Target, a DUF982 domain-containing protein from Rhizobiaceae: MDPKFWNKPICFEAASSQEWRIVNSTAEAALILMNQWPLASGKKLVKAKKVCIKVLEGKRSVDKARVAFMKAAKEARIPVEG

Starting antibody Fv: VH: QVQLQESGPGLVKPSETLSLTCTVSGGSVVDHFHLWGWIRQPPGKGLEWIGSIYGTDITAYNPSLKSRVTISVDTSKNQFSLKMNSMTAADTAVYYCARFGFIFGSSGINPLTLSVDYWGQGTLVTVSS VL: QSALTQPPSVSGAPGQRVAISCTGSSANTESINDVHWYQQLPRTAPKLLIYGSDKRPSGVPDRFSGSQSGTSASLVITGLQPEDEADYFCQSSDFLTMTTVFGTGTKVTVL

Predicted starting complex, target first:
Amino acid sequence: MDPKFWNKPICFEAASSQEWRIVNSTAEAALILMNQWPLASGKKLVKAKKVCIKVLEGKRSVDKARVAFMKAAKEARIPVEG
Amino acid sequence: QVQLQESGPGLVKPSETLSLTCTVSGGSVVDHFHLWGWIRQPPGKGLEWIGSIYGTDITAYNPSLKSRVTISVDTSKNQFSLKMNSMTAADTAVYYCARFGFIFGSSGINPLTLSVDYWGQGTLVTVSS
Amino acid sequence: QSALTQPPSVSGAPGQRVAISCTGSSANTESINDVHWYQQLPRTAPKLLIYGSDKRPSGVPDRFSGSQSGTSASLVITGLQPEDEADYFCQSSDFLTMTTVFGTGTKVTVL
Repeated sequence: MDPKFWNKPICFEAASSQEWRIVNSTAEAALILMNQWPLASGKKLVKAKKVCIKVLEGKRSVDKARVAFMKAAKEARIPVEG
Repeated sequence: QVQLQESGPGLVKPSETLSLTCTVSGGSVVDHFHLWGWIRQPPGKGLEWIGSIYGTDITAYNPSLKSRVTISVDTSKNQFSLKMNSMTAADTAVYYCARFGFIFGSSGINPLTLSVDYWGQGTLVTVSS
Repeated sequence: QSALTQPPSVSGAPGQRVAISCTGSSANTESINDVHWYQQLPRTAPKLLIYGSDKRPSGVPDRFSGSQSGTSASLVITGLQPEDEADYFCQSSDFLTMTTVFGTGTKVTVL
């Protein structure tokens, strides 16, 4: 299956390690949102998870997932550069 | 063809730590298309998923084992590993390494699922007092 | 994680039809994600038999079929043959949580 790579990666600072990480695919972003996210809830978090699934199904463009991940990171106050 | 090969000790003493390694050939453990994991089978019993890893650091574990399991990746050797602490006789089993592929289905709330498309041959680990 | 329940054993004579059920735990789901099936011949690793509830990988005979509705999935073997004597496991998973649950397993005996 296609992980739906982004044309432009996102760098973010992981809260647990304070190390900068790079995410460059929708599949990776979805797994981070579900398994390594500092918030258990949030409107942007919920939206980002849903958008990532739609993109992985081929029903939305990869840019929608990239934007949704950025918005979820800002909601969680995660330093992010895109 | 992808091939998976388990390596590690066949005998572990009670309370000690199991350490197993799976060597992957014909593909990359960080290929972005697959998850890698461990499944065990006690003699005469069923299959139990232990845990999985995506990339180098995105992990999930069976809740019943989570407190004593660690899965890690060594990209330079193209390997992934299982460490399981505090072994008991109940942990005696055949341990398989496995590759998980993505499957889109039409049922359930989440249409994206995982299936095991490659299994190692399995290695018996006996916990002997 | 909820278990998937299968009958411990089923049996049939050569040429007959057998069916193996795989049912999700009642407390957690009104339906289950698509189920995959594995055949495990004696002293061997499991092998993928059916994926996405009803699809056969290349090399799997068409006498094996799967179906799924609600909280239950079914594997059917028609034209049962002696080499079909094995253990059969269903499996469900969720990509986002990366979790995987195997069924309790069914031994198929050919009489």

The site combined the target's N-terminal loop (M1 to F5), strand residue R21, a helical stretch from A27 to N35 with neighboring Q36, and helical residues I53, L56 and E57. Antibody residues are labelled HC (heavy chain) or LC (light chain) and numbered sequentially along each chain; unlabelled residues belong to the target. All structures and binding effects were computed, not measured. Each variant was compared with the reference, the best design up to that point.

## Variant 1: HC F33Y, HC D57T

HC F33 in CDR-H1 rested against P3, while HC D57 in CDR-H2 formed a salt bridge with R21 and a backbone hydrogen bond with Q36. The variant was predicted to bind better and became the reference. The tyrosine reached M1 as well as P3. The threonine hydrogen-bonded to R21 and kept the Q36 bond, and HC I58 gained I32 and Q36. Broader packing may have offset the lost salt bridge.

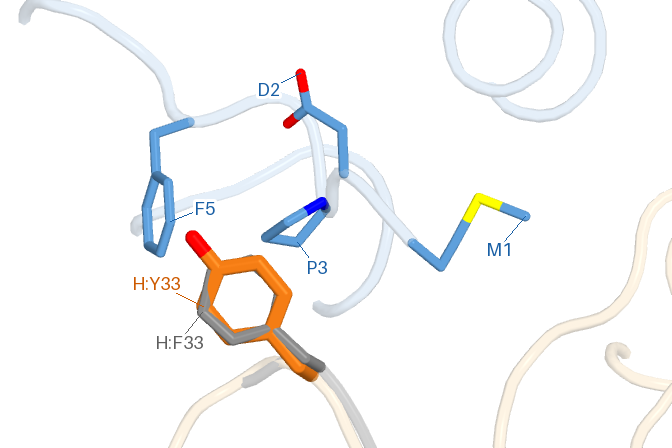
HC F33Y near target M1, D2, P3 and F5, with the old side chain gray, the new one orange and target residues blue. Dashes in these pictures mark polar contacts in a single prediction; the text follows the consensus of the predictions, so the two can differ.

## Variant 2: HC G101K, LC N33H

Neither HC G101 (CDR-H3) nor LC N33 (CDR-L1) had lasting target contacts. The mutations were expected to enhance affinity, and both were carried forward. Their side chains made no lasting contacts either, but HC Y33 gained F5 and HC L112 gained I53, while HC F104 lost M1 and L56. Any benefit was probably indirect, perhaps through loop shape.

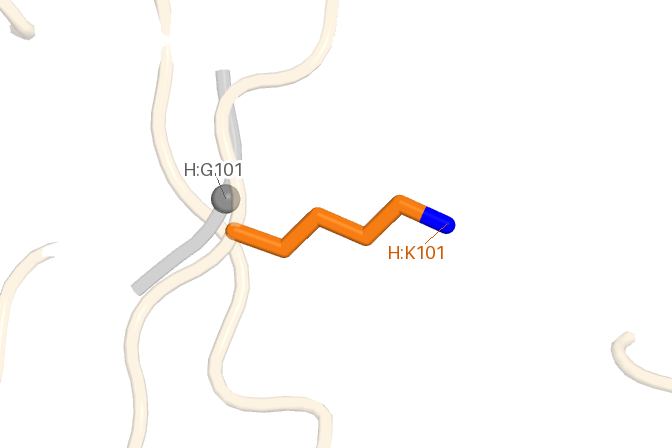
HC G101K, with no target residue near enough to draw.

## Variant 3: HC F102L, HC L112N

In CDR-H3, HC F102 lay against M1 and HC L112 against I53. This pair came out behind in the prediction. Both replacements kept those partners, and a few contacts appeared elsewhere, so the contacts offered no clear explanation.

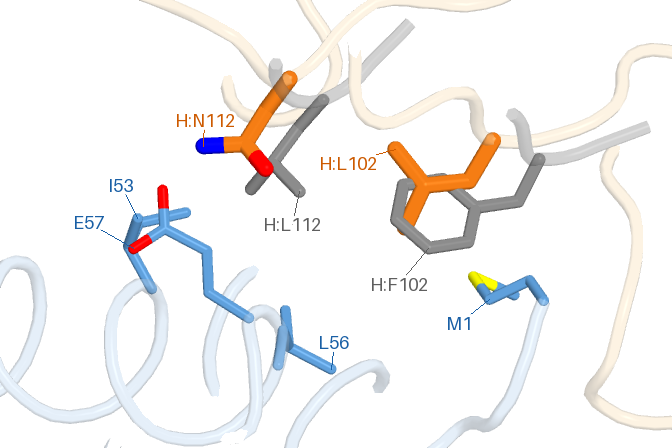
HC L112N and HC F102L beside target M1, I53, L56 and E57.

## Variant 4: HC L112N, HC V116I

The leucine touching I53 was again replaced, this time with HC V116, which had no regular target partner. Binding was predicted to be severely impaired. The complex could not be modelled reliably, leaving the cause unknown.

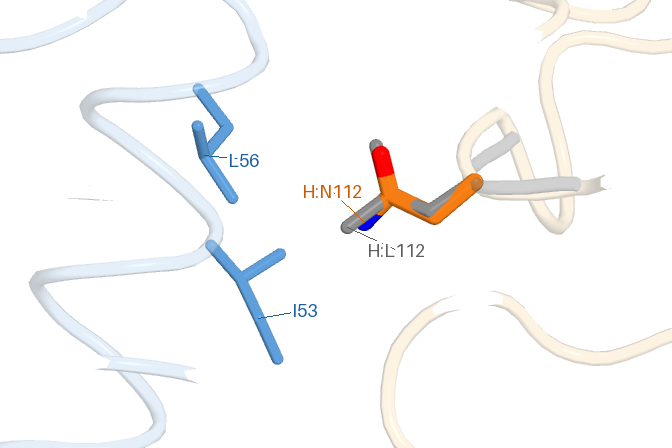
HC L112N near target I53 and L56.

## Variant 5: HC Y54F, LC L96Y

HC Y54 in CDR-H2 contacted E28 and L31. LC L96 in CDR-L3 sat against M34 and I53, its backbone hydrogen-bonded to N35. The variant was expected to be a far weaker binder. No dependable pose emerged. A tyrosine may have been too bulky for the leucine's place, though the lost hydroxyl at HC 54 could also have mattered.

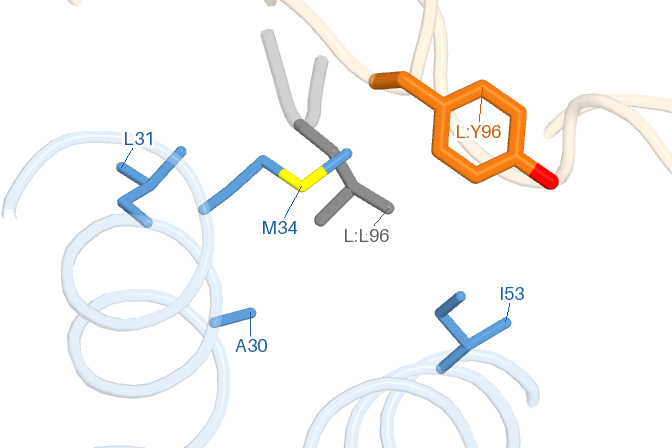
LC L96Y laid onto the earlier design's pose, near target A30, L31, M34 and I53.

## Variant 6: HC L112N, LC D34A, LC T100S

HC L112 touched I53, whereas LC D34 (CDR-L1) and LC T100 (CDR-L3) had no persistent target contacts. This combination came out ahead in the prediction and became the reference. HC N112 now lay against E57 and hydrogen-bonded to it, LC F95 gained A30 and I53, and HC F104 traded E57 for L56. An amide suits a carboxylate partner, but HC L112N had also appeared in two losing variants, so its value probably depended on the accompanying mutations.

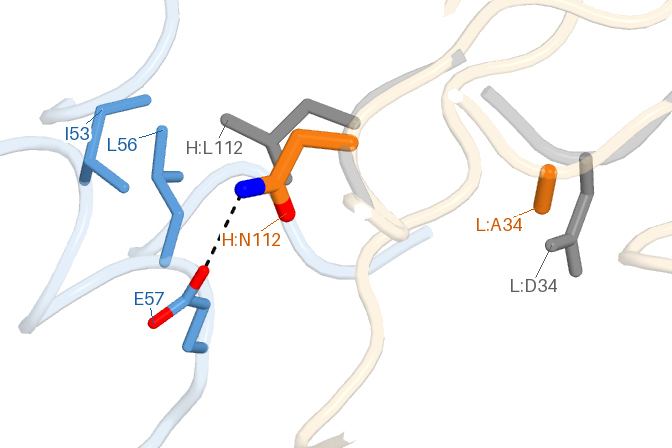
HC L112N and LC D34A, with target I53, L56 and E57.

## Variant 7: HC Y54A, HC G105K

HC Y54 covered E28 and L31, and HC G105 in CDR-H3 just grazed E57. The mutations were expected to reduce affinity sharply. The binding arrangement became uncertain. Removing the ring plausibly uncovered L31, while replacing glycine may have strained the loop.

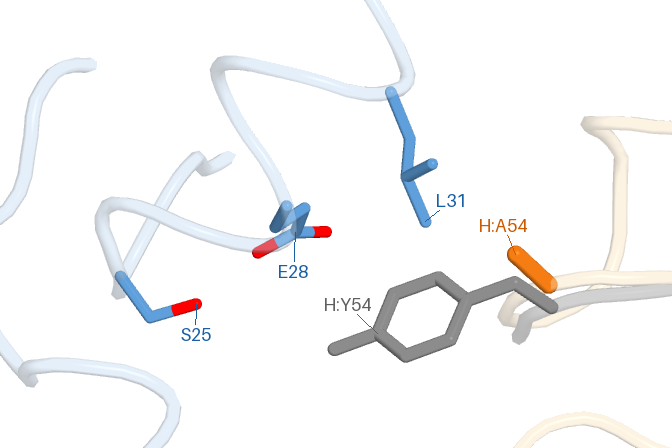
HC Y54A laid onto the earlier design's pose, near target S25, E28 and L31.

## Variant 8: HC N112H, LC T97S

HC N112 was hydrogen-bonded to E57, and LC T97 in CDR-L3 leaned on M34. The variant was predicted to bind worse. Histidine kept the E57 bond and added I53, but serine only brushed M34 and N35. Losing threonine's methyl group may have loosened the packing, although a cost from the histidine could not be excluded.

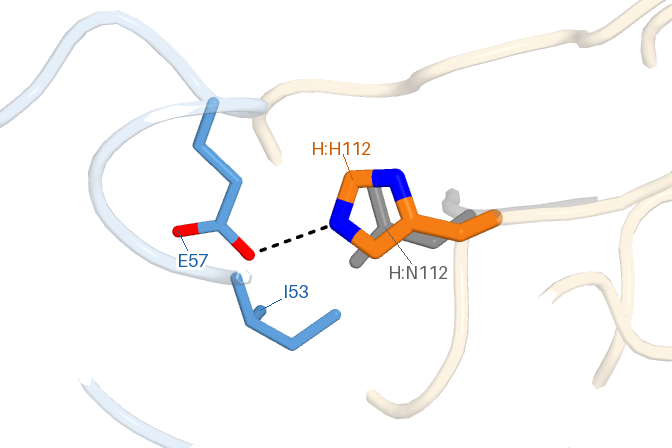
HC N112H beside target I53 and E57.

## Variant 9: HC T57I, HC F104Y

HC T57 hydrogen-bonded to R21 and Q36, while HC F104 nestled against M1 and L56. The prediction put this variant far behind. Isoleucine touched R21 but retained only the backbone bond to Q36. Tyrosine made merely glancing contacts, and LC F95 lost A30 and I53. Removing a hydroxyl from a polar spot and adding one to a greasy spot could each have hurt.

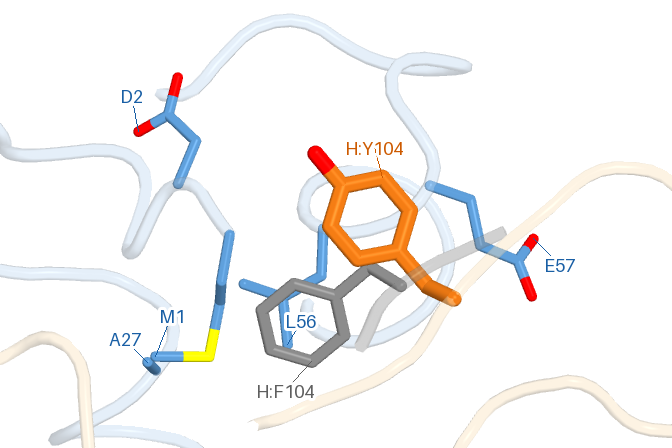
HC F104Y among target M1, D2, A27, L56 and E57.

## Variant 10: HC K101M, HC N112F, LC F95L

HC K101 skimmed M1, HC N112 bonded to E57, and LC F95 sat among A27, A30, L31, I53 and L56. A much weaker binder was expected. The complex had no trustworthy geometry. Phenylalanine could not supply the asparagine's hydrogen bond, and leucine may have underfilled the hydrophobic patch.

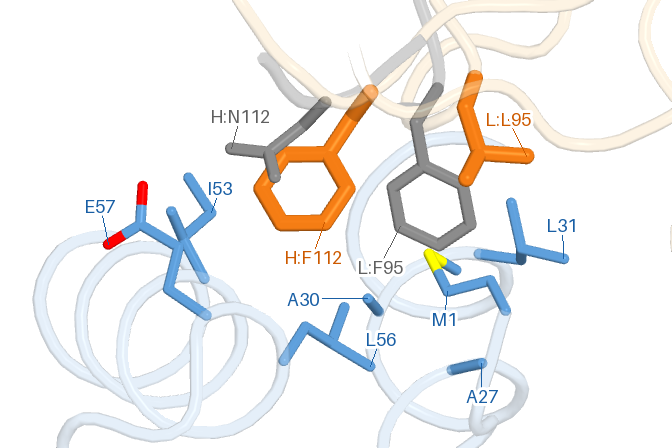
LC F95L and HC N112F near target M1, A27, A30, L31, I53, L56 and E57.

## Variant 11: HC F102S, LC F95W

HC F102 contacted M1, and LC F95 occupied the patch between the target helices. These mutations were predicted to impair binding greatly. No convincing pose was found. Serine offered little surface to M1, and tryptophan may have crowded the patch.

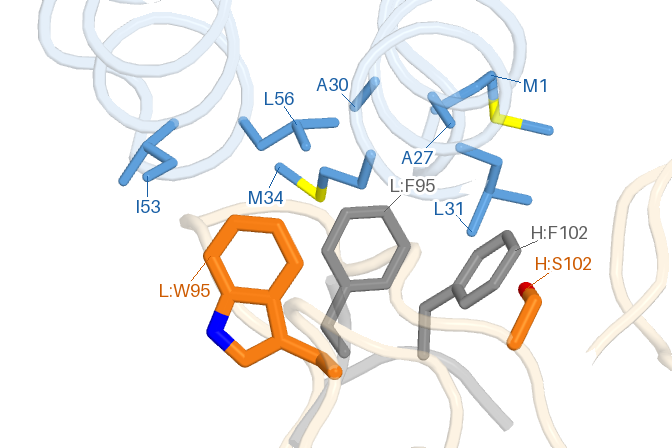
LC F95W and HC F102S near target M1, A27, A30, L31, M34, I53 and L56.

## Variant 12: HC K101R, HC G105S, LC F95P

HC K101 and HC G105 lightly touched M1 and E57, respectively, while LC F95 spanned both helices. The variant was predicted to bind far worse. Its placement was unresolved, but proline, which lacks the aromatic surface and constrains the backbone, was a plausible cause.

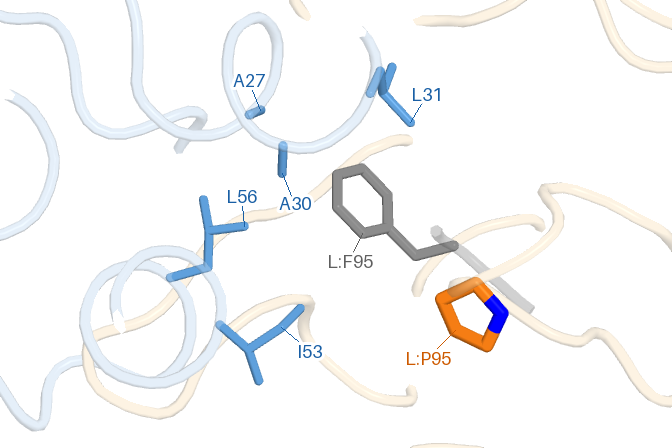
LC F95P laid onto the earlier design's pose, near target A27, A30, L31, I53 and L56.

## Variant 13: HC Y33R, HC N112R

HC Y33 lay against P3 and F5, and HC N112 against E57. The two arginines were expected to reduce affinity substantially. No reliable pose remained to show a salt bridge with E57. Long, charged side chains may have fitted poorly, especially beside nonpolar P3 and F5.

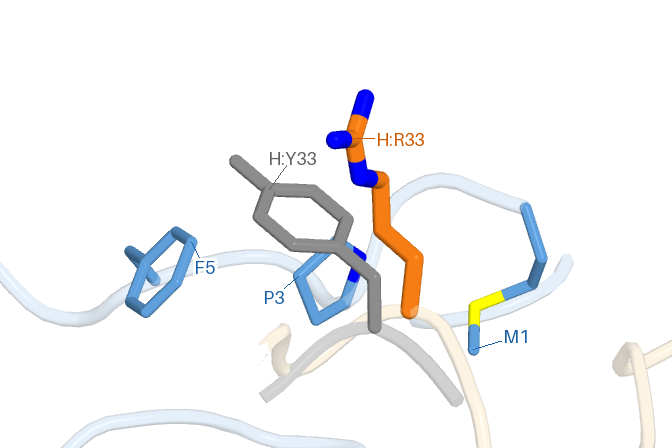
HC Y33R near target M1, P3 and F5.

## Variant 14: HC K101A, HC N112T, LC T97S

The original side chains met M1 (faintly), E57 and M34, respectively. This variant came out far behind in the prediction. Alanine still grazed M1, threonine touched I53 instead of bonding to E57, and serine again had little hold on M34. Losing the E57 bond may help explain why the drop exceeded that of variant 8.

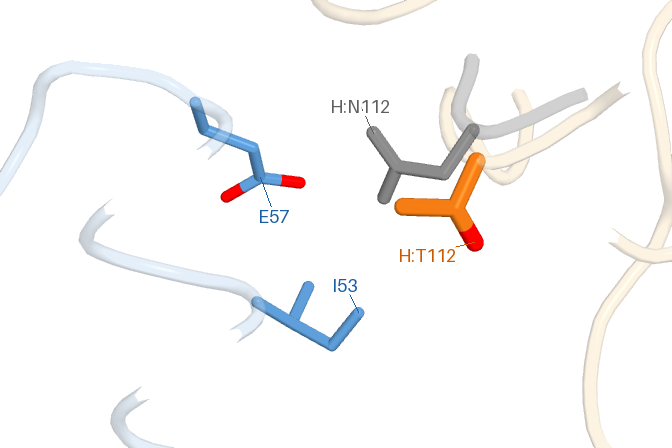
HC N112T beside target I53 and E57.

## Variant 15: HC Y33I, HC G105V

HC Y33 contacted P3 and F5, while HC G105 passed close to E57. Predicted binding was much worse. The model gave no settled pose. Isoleucine lacked a flat ring for the N-terminal loop, and branched valine may have distorted CDR-H3.

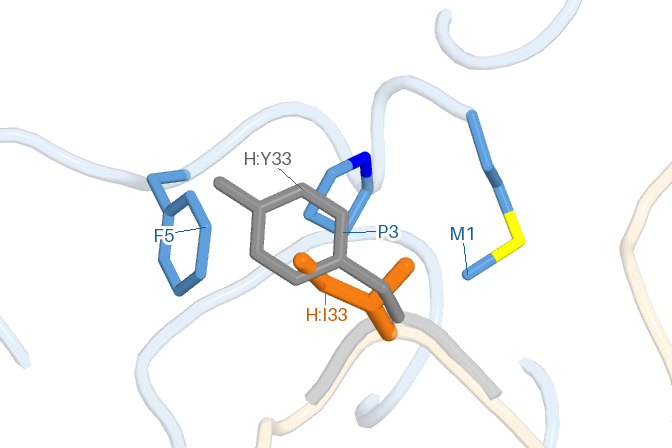
HC Y33I near target M1, P3 and F5.

## Variant 16: HC F102V, LC T97Y, LC M98H

These positions rested on M1, M34 and L31, respectively. The variant was expected to be a considerably weaker binder. Its pose was too uncertain to interpret, though valine may have fallen short of M1, and two new rings may have crowded CDR-L3.

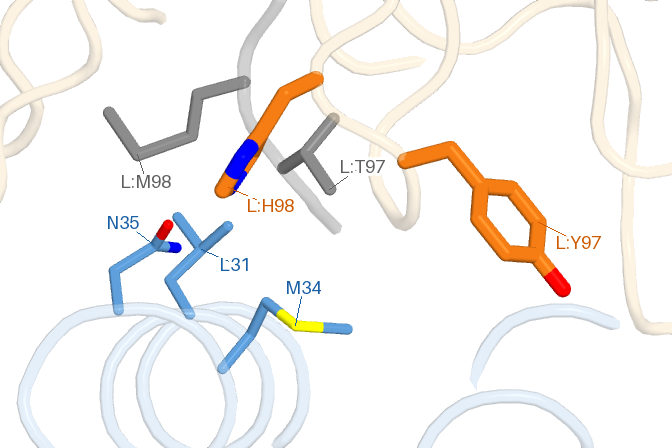
LC M98H and LC T97Y laid onto the earlier design's pose, near target L31, M34 and N35.

## The final design

Variant 6 was the best overall, with a confidently modelled interface and far better predicted binding than the starting antibody. It carried HC F33Y, D57T, G101K and L112N, plus LC N33H, D34A and T100S.

Final sequence: VH: QVQLQESGPGLVKPSETLSLTCTVSGGSVVDHYHLWGWIRQPPGKGLEWIGSIYGTTITAYNPSLKSRVTISVDTSKNQFSLKMNSMTAADTAVYYCARFKFIFGSSGINPNTLSVDYWGQGTLVTVSS VL: QSALTQPPSVSGAPGQRVAISCTGSSANTESIHAVHWYQQLPRTAPKLLIYGSDKRPSGVPDRFSGSQSGTSASLVITGLQPEDEADYFCQSSDFLTMTSVFGTGTKVTVL

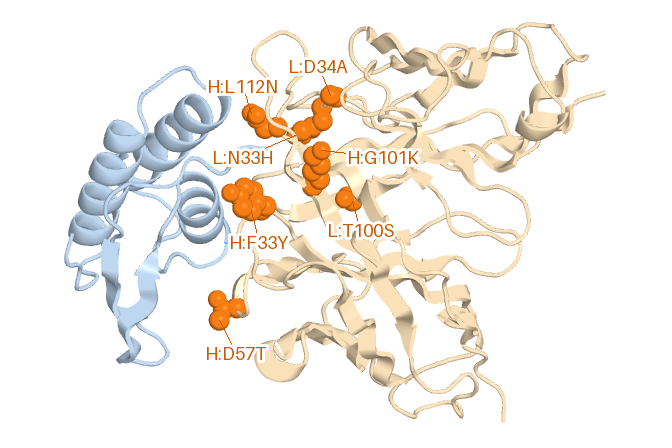
The whole final complex, with the target pale blue, the binder pale orange and side chains differing from the start as orange spheres.

## What this target wants

Because mutations always came in groups, single-position preferences remain inferences. The predictions favored a hydrophobic center: phenylalanine at LC 95 between the helices, leucine at LC 96 against M34 and I53, and LC T97 and LC M98 over M34 and L31. Aromatic rings were favored around it, with HC Y54 on E28 and L31, HC Y33 on P3 and F5, and HC F102 and HC F104 on M1, the latter also reaching L56.

At the edges, the predictions favored small, neutral hydrogen-bonding side chains: threonine at HC 57 for R21 and Q36, and asparagine at HC 112 for E57, the latter only alongside LC D34A and LC T100S. They argued against resizing LC F95, adding bulk to CDR-L3, stripping away the heavy-chain rings, replacing HC G105, or putting nonpolar side chains in place of those edge hydrogen bonds.